A tryptophan on a helix is the most distinctive residue of this site on the target, a nucleotidyl transferase AbiEii/AbiGii toxin family protein from leotiomyceta. The binder is a 120-residue nanobody. Every structure and effect described here is predicted, and none has been measured.

Target sequence: MPKSSPITAPLREALVECFRATTRLVRPELRRQLVLVGGAASIAHSSVFYTEDVDVAAPPSVLTDIWERVTAGALNFSLEPDGKIAFDASQGFRVRIDLIEYGKDIIERIHVAEPFYEGSVASMSDLLVFRAVTVVDRGSDGEAADFRWLLSEVARVGQILPGLTSEELEYISEAGRSCLGGLDRLLLFAILSEQNASAL

Starting nanobody: QVQLVESGGGLVQAGGSLRLSCAASGSTLRIYSMGWYRQAPGKQREVVATSPTESITLYADSVKGRFTISRDNDKNTVDLQMNNLKPEDTADYYCRADMVNPYFSKYDYWGQGTQVTVSS

The two are predicted to dock like this:
Amino acid sequence: MPKSSPITAPLREALVECFRATTRLVRPELRRQLVLVGGAASIAHSSVFYTEDVDVAAPPSVLTDIWERVTAGALNFSLEPDGKIAFDASQGFRVRIDLIEYGKDIIERIHVAEPFYEGSVASMSDLLVFRAVTVVDRGSDGEAADFRWLLSEVARVGQILPGLTSEELEYISEAGRSCLGGLDRLLLFAILSEQNASAL
Amino acid sequence: QVQLVESGGGLVQAGGSLRLSCAASGSTLRIYSMGWYRQAPGKQREVVATSPTESITLYADSVKGRFTISRDNDKNTVDLQMNNLKPEDTADYYCRADMVNPYFSKYDYWGQGTQVTVSS
Repeated sequence: MPKSSPITAPLREALVECFRATTRLVRPELRRQLVLVGGAASIAHSSVFYTEDVDVAAPPSVLTDIWERVTAGALNFSLEPDGKIAFDASQGFRVRIDLIEYGKDIIERIHVAEPFYEGSVASMSDLLVFRAVTVVDRGSDGEAADFRWLLSEVARVGQILPGLTSEELEYISEAGRSCLGGLDRLLLFAILSEQNASAL
Repeated sequence: QVQLVESGGGLVQAGGSLRLSCAASGSTLRIYSMGWYRQAPGKQREVVATSPTESITLYADSVKGRFTISRDNDKNTVDLQMNNLKPEDTADYYCRADMVNPYFSKYDYWGQGTQVTVSS
């Protein structure tokens, strides 16, 4: 869960090291199918906000390969008592890894994945939509800070949000009301497609 | 909202067997990491067995070879077969389901528990 406080350089490096080590658990031709998401993905896009977990989306067969390598004793990986995977980064952090099934039922809402080292990272546009949901459902200061940062970056680079369902539009609208001032709400409107904007 | 209900606990002699079952409602278990945990009086809750995916199972050292976790997607249940029970297996046993949804919210659900008592 992201926090509004700044991330330290050693922790940022540990998250990247963790993601890269995770991608190397699978064959080179599969590594692009591991997609970094969540707060660590914002860090990969140069966010400065604190987060401490690595969230990775991948197809079921790739996730199975990762689990098999970790249970076989892959270097610096371990299973915590609750069955979660952890990685001991060289900076002295123990980074928890959440594996998210990528496929038709769970992760079909990643429209654009970009190269990130040996693997991939979700686009800031997709991350913004994901964060709108968690802002409404949980409302932490860290989630709101990440939402505002993603909005600013998506607008700065001139990106437009993908076509959204009515439910996603409701989340975007509510996240805007709950954590954006008037100028930032204008930015949110500016990055909606004509179709999305007319539905509001 | 996932709801988990455990059953199958009871009193058993050392060396005996029990089968615990966890029935889920509100969502399919396929997308969850499932697990069985236990808590003896005055002790911390500890992991017994987990099924992070449909094909992967993990066991605490103290139960490896004696306990088997399994899923039944048709019945939407997760079972724990417990063989060669020992008095130290006496505890409340809890079913757990956890996952990150497509919008990257984290969910963590627990059942109410079922009591297992192993007499010497």

Numbering runs sequentially along each chain, with no antibody scheme. Residues belong to the binder unless marked as the target's, and the parent is the best design so far.

At the start, CDR1 touches target Asp105 and Ile106, CDR2 lies against target Trp67 and Leu79, and the framework meets target Pro81 and Asp82. CDR3 reaches across target Ile100 to target Phe130 and Val133.

Problem: Thr50→Ala changes a CDR2 residue that grazes target Asp82 and Gly83. Tyr103→Arg replaces a CDR3 ring that rests on target Phe130 and Val133 and hydrogen-bonds to target Glu168. Is the predicted effect on affinity enhancing, neutral or detrimental?

Solution: Detrimental. No reliable pose emerges. Arginine may suit the hydrophobic patch poorly, but either edit could be responsible.

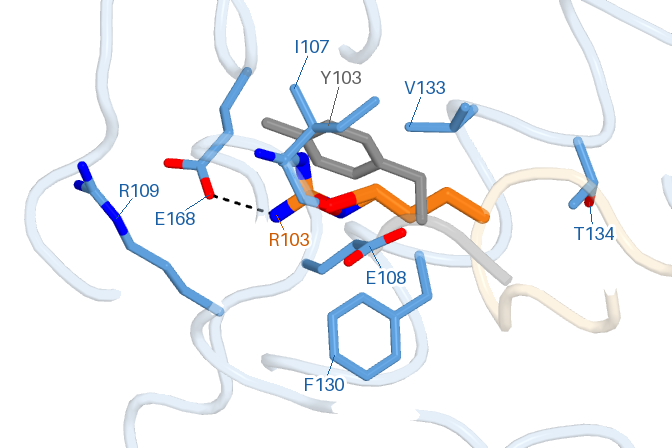
Tyr103→Arg, with the old side chain gray, the new one orange, and target residues including Phe130, Val133 and Glu168 blue. These views use one predicted model apiece and draw its polar contacts as dashes; only those that persist from model to model count as bonds in the text.

Problem: CDR3's Tyr107 only brushes target Asp137. How is predicted binding affected by Tyr107→Arg?

Solution: Negatively. The variant cannot be placed with confidence, despite offering a positive charge near an acid. So faint an original contact does not explain the loss.

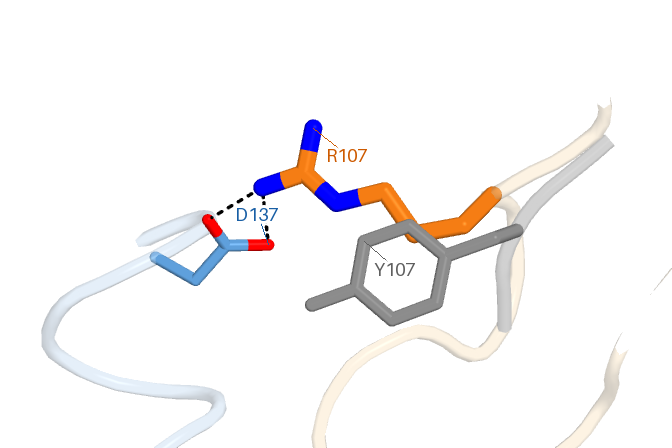
Tyr107→Arg beside target Asp137.

Problem: Ser55→Thr alters a CDR2 residue skimming target Thr64, and Asp98→Glu lengthens a CDR3 acid salt-bridged to target Lys84. Is this variant expected to outperform the parent at binding?

Solution: Yes, by far, and both edits are carried forward. Neither new residue keeps a steady target contact. Elsewhere, Ile31 meets target Lys104, and hydrogen bonds join the Phe104 backbone to target Arg138 and Ser105 to target Asp137. The benefit may come indirectly from a better-seated CDR3, though neither edit can claim it alone.

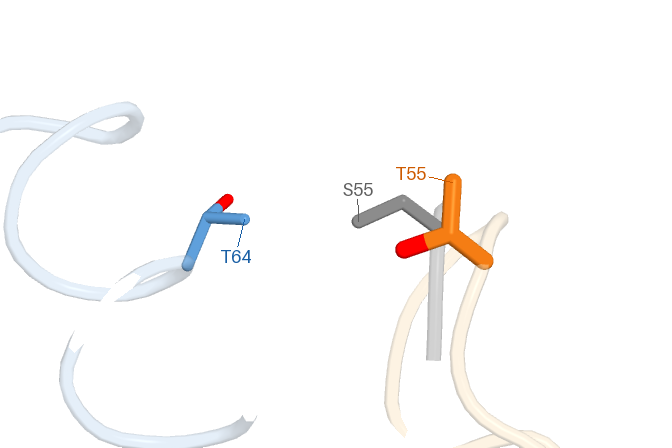
Ser55→Thr beside target Thr64.

Problem: Thr53 in CDR2 leans on target Trp67. Would Thr53→Ser disrupt modelled binding?

Solution: Yes, predicted binding weakens. Serine only grazes target Glu101, and the binder shifts, losing Thr50's hold on target Pro81 and Asp82. Threonine's methyl group probably helps it sit against the tryptophan.

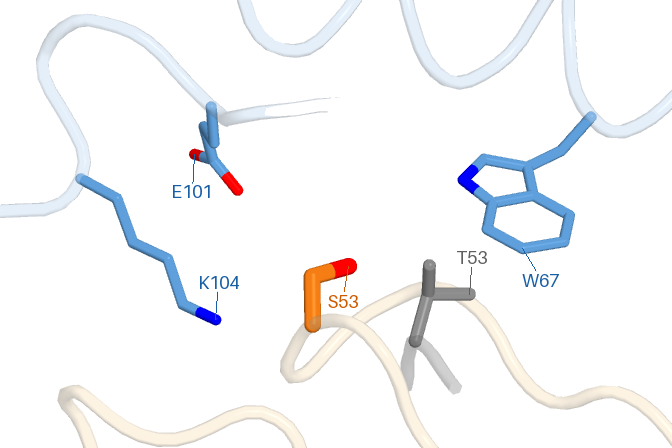
Thr53→Ser with target Trp67, Glu101 and Lys104.

Problem: Ile56 in CDR2 also rests on target Trp67. Is it true that Ile56→Tyr would leave predicted binding unaffected?

Solution: No, it would drop sharply. Tyrosine touches target Thr64, Trp67 and Glu68 and hydrogen-bonds to target Thr71, but the binder moves and Thr50 again loses its hold. Making room for the ring seems to cost more than these contacts return.

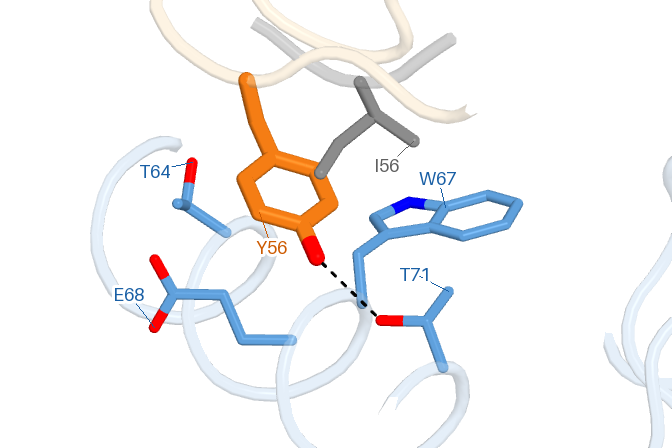
Ile56→Tyr with target Thr64, Trp67, Glu68 and Thr71.

Problem: Ser105 in CDR3 hydrogen-bonds to target Asp137. Is the Ser105→Glu variant likely to gain or lose affinity?

Solution: It is predicted to gain, and becomes the parent. Glutamate lies against target Val133 and hydrogen-bonds to target Tyr171. Its longer reach apparently outweighs both the like charge of nearby target Asp137 and Ile31's lost contact with target Lys104.

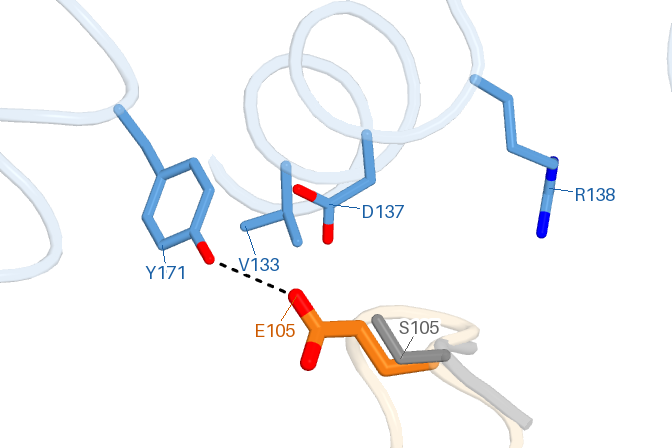
Ser105→Glu with target Val133, Asp137, Arg138 and Tyr171.

Problem: Tyr59→Lys in CDR2 and Asn101→Gln in CDR3 replace residues that lightly touch target Pro81 and Ile100, respectively. Is their computed effect on affinity enhancing, neutral or detrimental?

Solution: Strongly detrimental. Neither replacement finds a lasting partner, and the shifted binder loses Tyr103's hydrogen bond to target Glu168. One or both original residues may support loop shape.

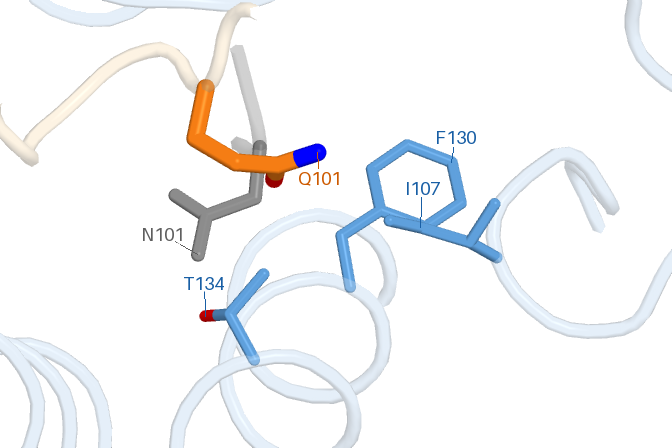
Asn101→Gln with target Ile107, Phe130 and Thr134, the parent overlaid on the variant's pose.

Problem: Ile56 now lies against target Trp67 and Glu68. How does Ile56→Asp affect predicted binding?

Solution: Very negatively, leaving no dependable pose. Aspartate probably gives up hydrophobic packing while bringing a negative charge near the target's glutamate.

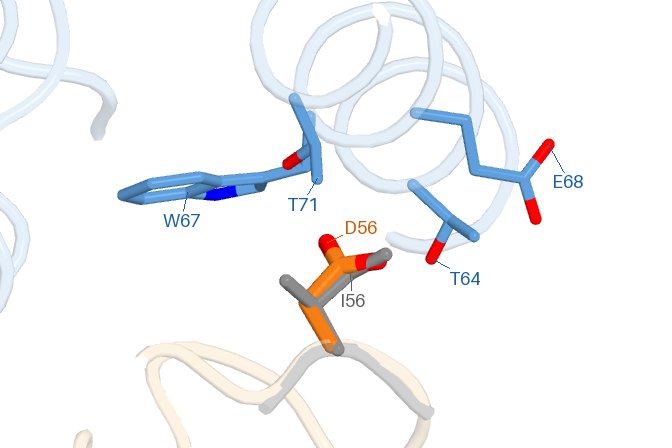
Ile56→Asp laid onto the parent's pose, with target Trp67 and Glu68.

Problem: Leu58→Asn changes a CDR2 residue nestled against target Leu79 and Pro81. Glu105→Ser removes the glutamate touching target Val133 and Tyr171. Is this variant predicted to bind better than the parent?

Solution: No, it falls far short, and its placement is uncertain. It undoes an earlier gain and puts a polar amide at a hydrophobic patch, so both edits plausibly contribute.

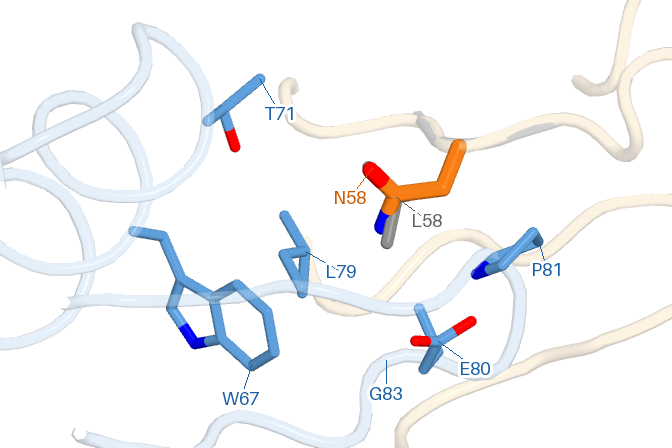
Leu58→Asn laid onto the parent's pose, with target Leu79 and Pro81.

Problem: Tyr103 sits against target Phe130, Val133 and Glu168, hydrogen-bonding to the last. Would Tyr103→Asp disrupt binding?

Solution: Yes, a loss is predicted. In a shifted pose, aspartate forms a salt bridge with target Arg131 but approaches the like-charged target Asp55. As arginine also appeared here in a poorer variant, the missing aromatic ring is a likely cause.

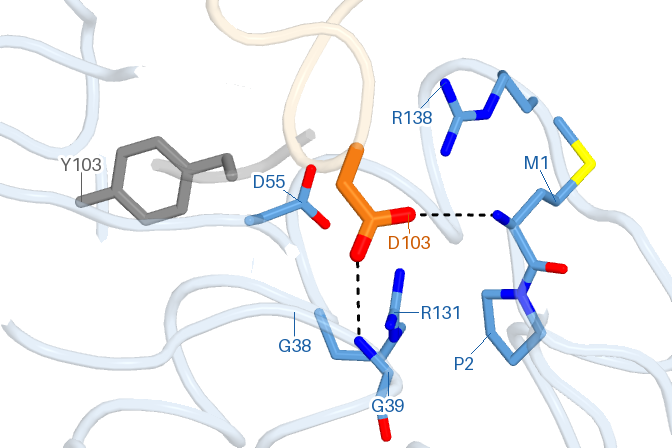
Tyr103→Asp with target Asp55 and Arg131, the parent overlaid on the variant's pose.

Problem: Ile56→Val trims the side chain on target Trp67 and Glu68, while Val100→Tyr enlarges a CDR3 residue just reaching target Ile100. Is it true that predicted binding would be unaffected?

Solution: Yes, essentially, and the parent stays. Val56 touches target Thr64 and Trp67, while Tyr100 rests on target Ile100 and hydrogen-bonds to target Asp98. The binder shifts and loses other contacts, including Thr50's hydrogen bond, so gains and losses may cancel.

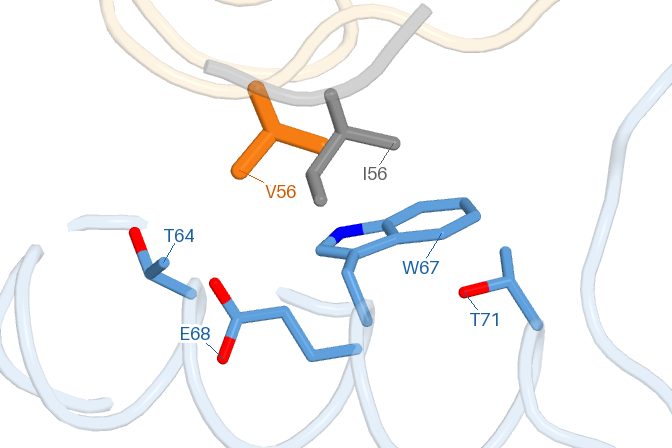
Ile56→Val with target Thr64, Trp67 and Glu68.

Problem: Thr55→Leu changes a residue skimming target Thr64 and Glu68, and Leu58→Arg replaces the leucine on target Leu79 and Pro81. Is affinity likely to rise or fall?

Solution: It is expected to fall steeply, and no trustworthy pose is found. Both variants lacking Leu58 fare badly, suggesting that this patch prefers a hydrophobic partner, though neither isolates the position.

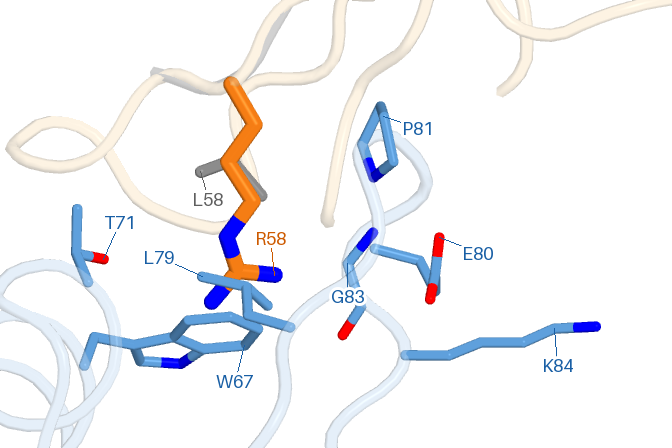
Leu58→Arg laid onto the parent's pose, with target Leu79, Pro81 and Lys84.

Problem: Thr55→Ile alters the same light contact with target Thr64 and Glu68, and Tyr59→Lys removes a ring brushing target Pro81. Is the modelled effect enhancing, neutral or detrimental?

Solution: Severely detrimental, with no settled pose. Lys59 appears in a second poor variant, hinting that tyrosine matters there, but a larger hydrophobic residue at 55 could also hurt.

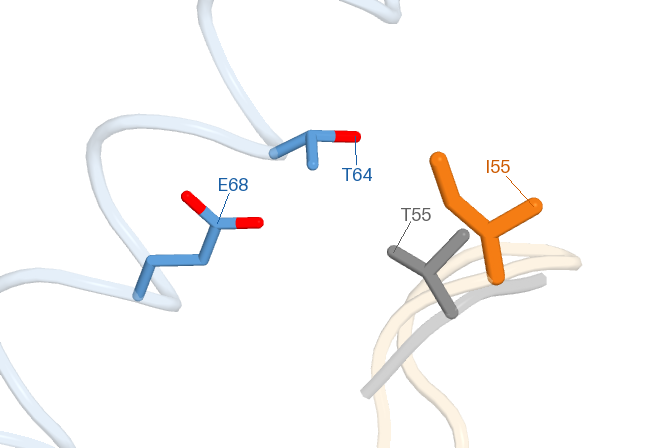
Thr55→Ile with target Thr64 and Glu68.

Problem: Thr50 hydrogen-bonds to the backbone of target Pro81 and touches target Asp82, while CDR3's Pro102 rests on target Ile100. How is predicted binding affected by Thr50→Arg with Pro102→Asp?

Solution: Very negatively. Arg50 bonds to the backbone of target Gly83, and Asp102 to that of target Ile107. The binder moves, parting Thr53 from target Trp67 and Leu58 from target Pro81. Arginine's bulk or the loss of proline's rigidity may unseat it.

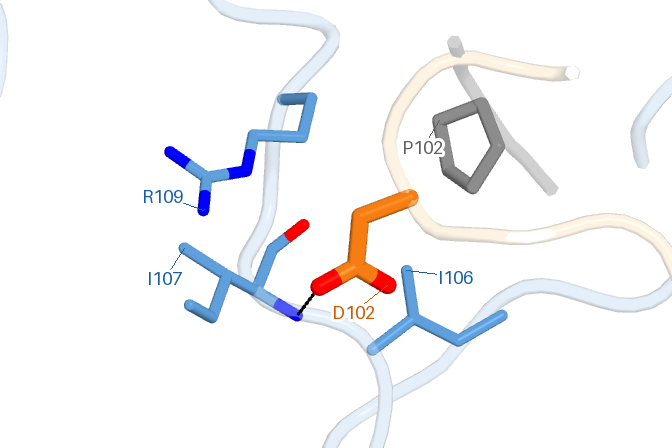
Pro102→Asp with target Ile106, Ile107 and Arg109, the parent overlaid on the variant's pose.

Problem: Ile56→Leu reshapes the contact with target Trp67 and Glu68. Phe104→Tyr adds a hydroxyl to a CDR3 ring lodged among target Val37, Gly38, Asp55, Ile100, Phe130 and Thr134. Does this variant outperform the parent in computed binding?

Solution: No, it underperforms badly. Leu56 keeps only target Trp67, and Tyr104 moves toward target Ala57 and Ile110. The pose changes, costing contacts at Thr50, Leu58 and Glu105. One or both positions seem sensitive to small changes in shape.

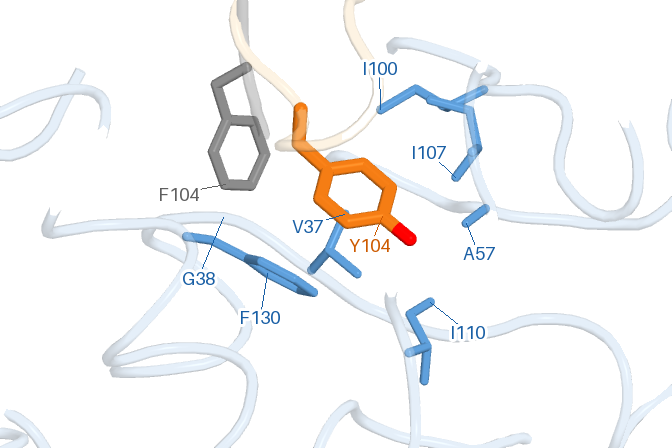
Phe104→Tyr with target Val37, Ala57, Ile100, Ile110 and Phe130.

Problem: Thr53→Tyr enlarges a residue on target Trp67, and Phe104→Glu puts an acid in place of the ring beside target Val37, Ile100 and Phe130. Would they disrupt binding?

Solution: No, they enhance predicted binding, and both are kept. Tyr53 spreads over target Leu63, Thr64 and Trp67 and hydrogen-bonds to target Glu101. Glu104 forms a salt bridge with target Arg131, hydrogen-bonds to the backbone of target Gly38, and bonds through its own backbone to target Arg138. These polar partners may offset repulsion from target Asp55, but the two edits' contributions cannot be separated.

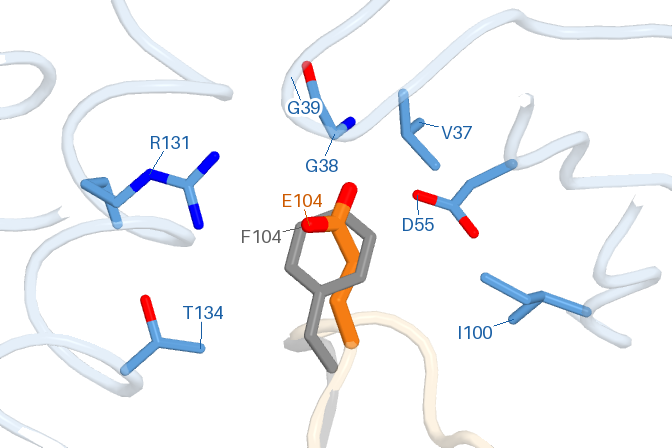
Phe104→Glu with target Gly38, Asp55 and Arg131.

Problem: Ile56→Tyr replaces the isoleucine on target Trp67 and Glu68, while Glu104→Phe removes the acid held by target Gly38 and Arg131. Is it true that modelled binding would be unchanged?

Solution: No, it would drop greatly. Tyr56 adds target Thr64, and Phe104 finds hydrophobic partners including target Val37 and Phe130. However, the binder shifts, breaking Arg30's salt bridge to target Glu101 and Thr50's contacts. Tyr56 was harmful alone, so this says little about position 104.

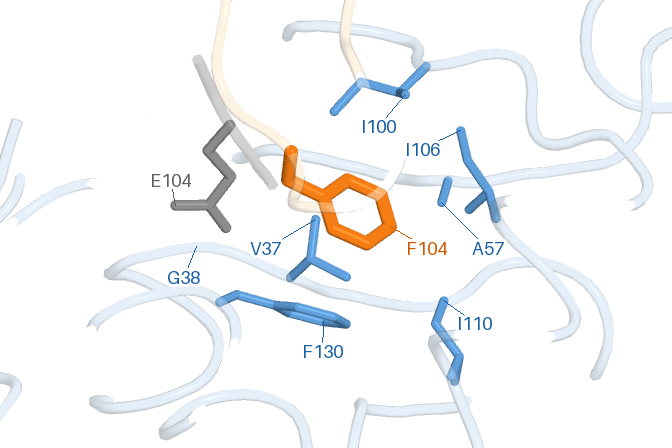
Glu104→Phe with target Val37, Gly38, Ile100 and Phe130.

Problem: Pro52→Ile and Ile56→Tyr both change CDR2 residues resting on target Trp67. Is this variant likely to gain or lose affinity?

Solution: A large loss is predicted. Both residues still touch the tryptophan, and Tyr56 hydrogen-bonds to target Thr71, but the displaced binder loses Arg30's salt bridge and Val47's packing. The resemblance to the other Tyr56 variants points to that ring, although Ile52 may contribute.

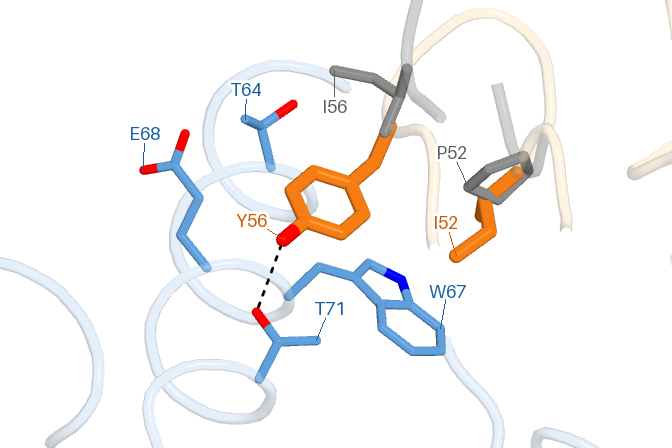
Pro52→Ile and Ile56→Tyr with target Trp67, Glu68 and Thr71, the parent overlaid on the variant's pose.

The best design overall carries Thr53→Tyr, Ser55→Thr, Asp98→Glu, Phe104→Glu and Ser105→Glu. It is predicted to bind far better than the start, with a confidently modelled interface.

Final nanobody: QVQLVESGGGLVQAGGSLRLSCAASGSTLRIYSMGWYRQAPGKQREVVATSPYETITLYADSVKGRFTISRDNDKNTVDLQMNNLKPEDTADYYCRAEMVNPYEEKYDYWGQGTQVTVSS

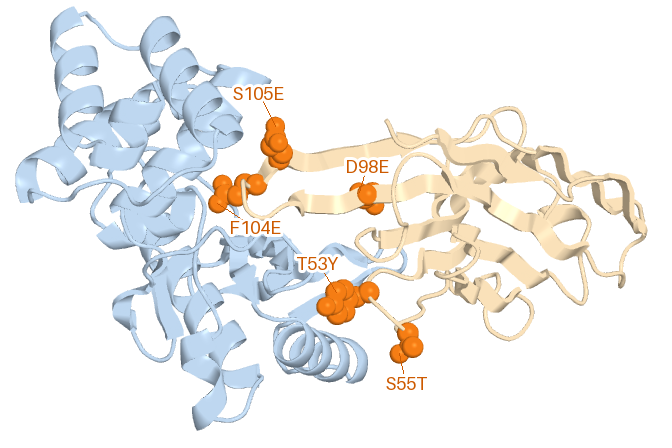
The final complex, with the target pale blue, the binder pale orange and side chains that differ from the start as orange spheres.

The predictions favor a largely hydrophobic CDR2 face around target Trp67: Pro52, tyrosine at 53, and a compact, beta-branched residue such as isoleucine at 56. Beside it, Leu58 covers target Leu79 and Pro81, while the small, polar Thr50 holds that proline's backbone.

In CDR3 they favor aromatic Tyr103 against target Phe130 and Val133, with glutamate at 105. Glutamate at 104, reaching target Arg131, does well in company with Tyr53. Salt bridges from Arg30 to target Glu101, Glu98 to target Lys84 and Lys106 to target Asp98 complete the final model.

They disfavor tyrosine or aspartate at 56, serine at 53, aspartate at 103 and arginine at 107. Paired edits also caution against polar residues at 58, lysine at 59 and replacing Thr50. Above all, they favor edits that preserve the binder's seating, since no variant that shifts the pose improves on its parent, whatever new contacts it makes.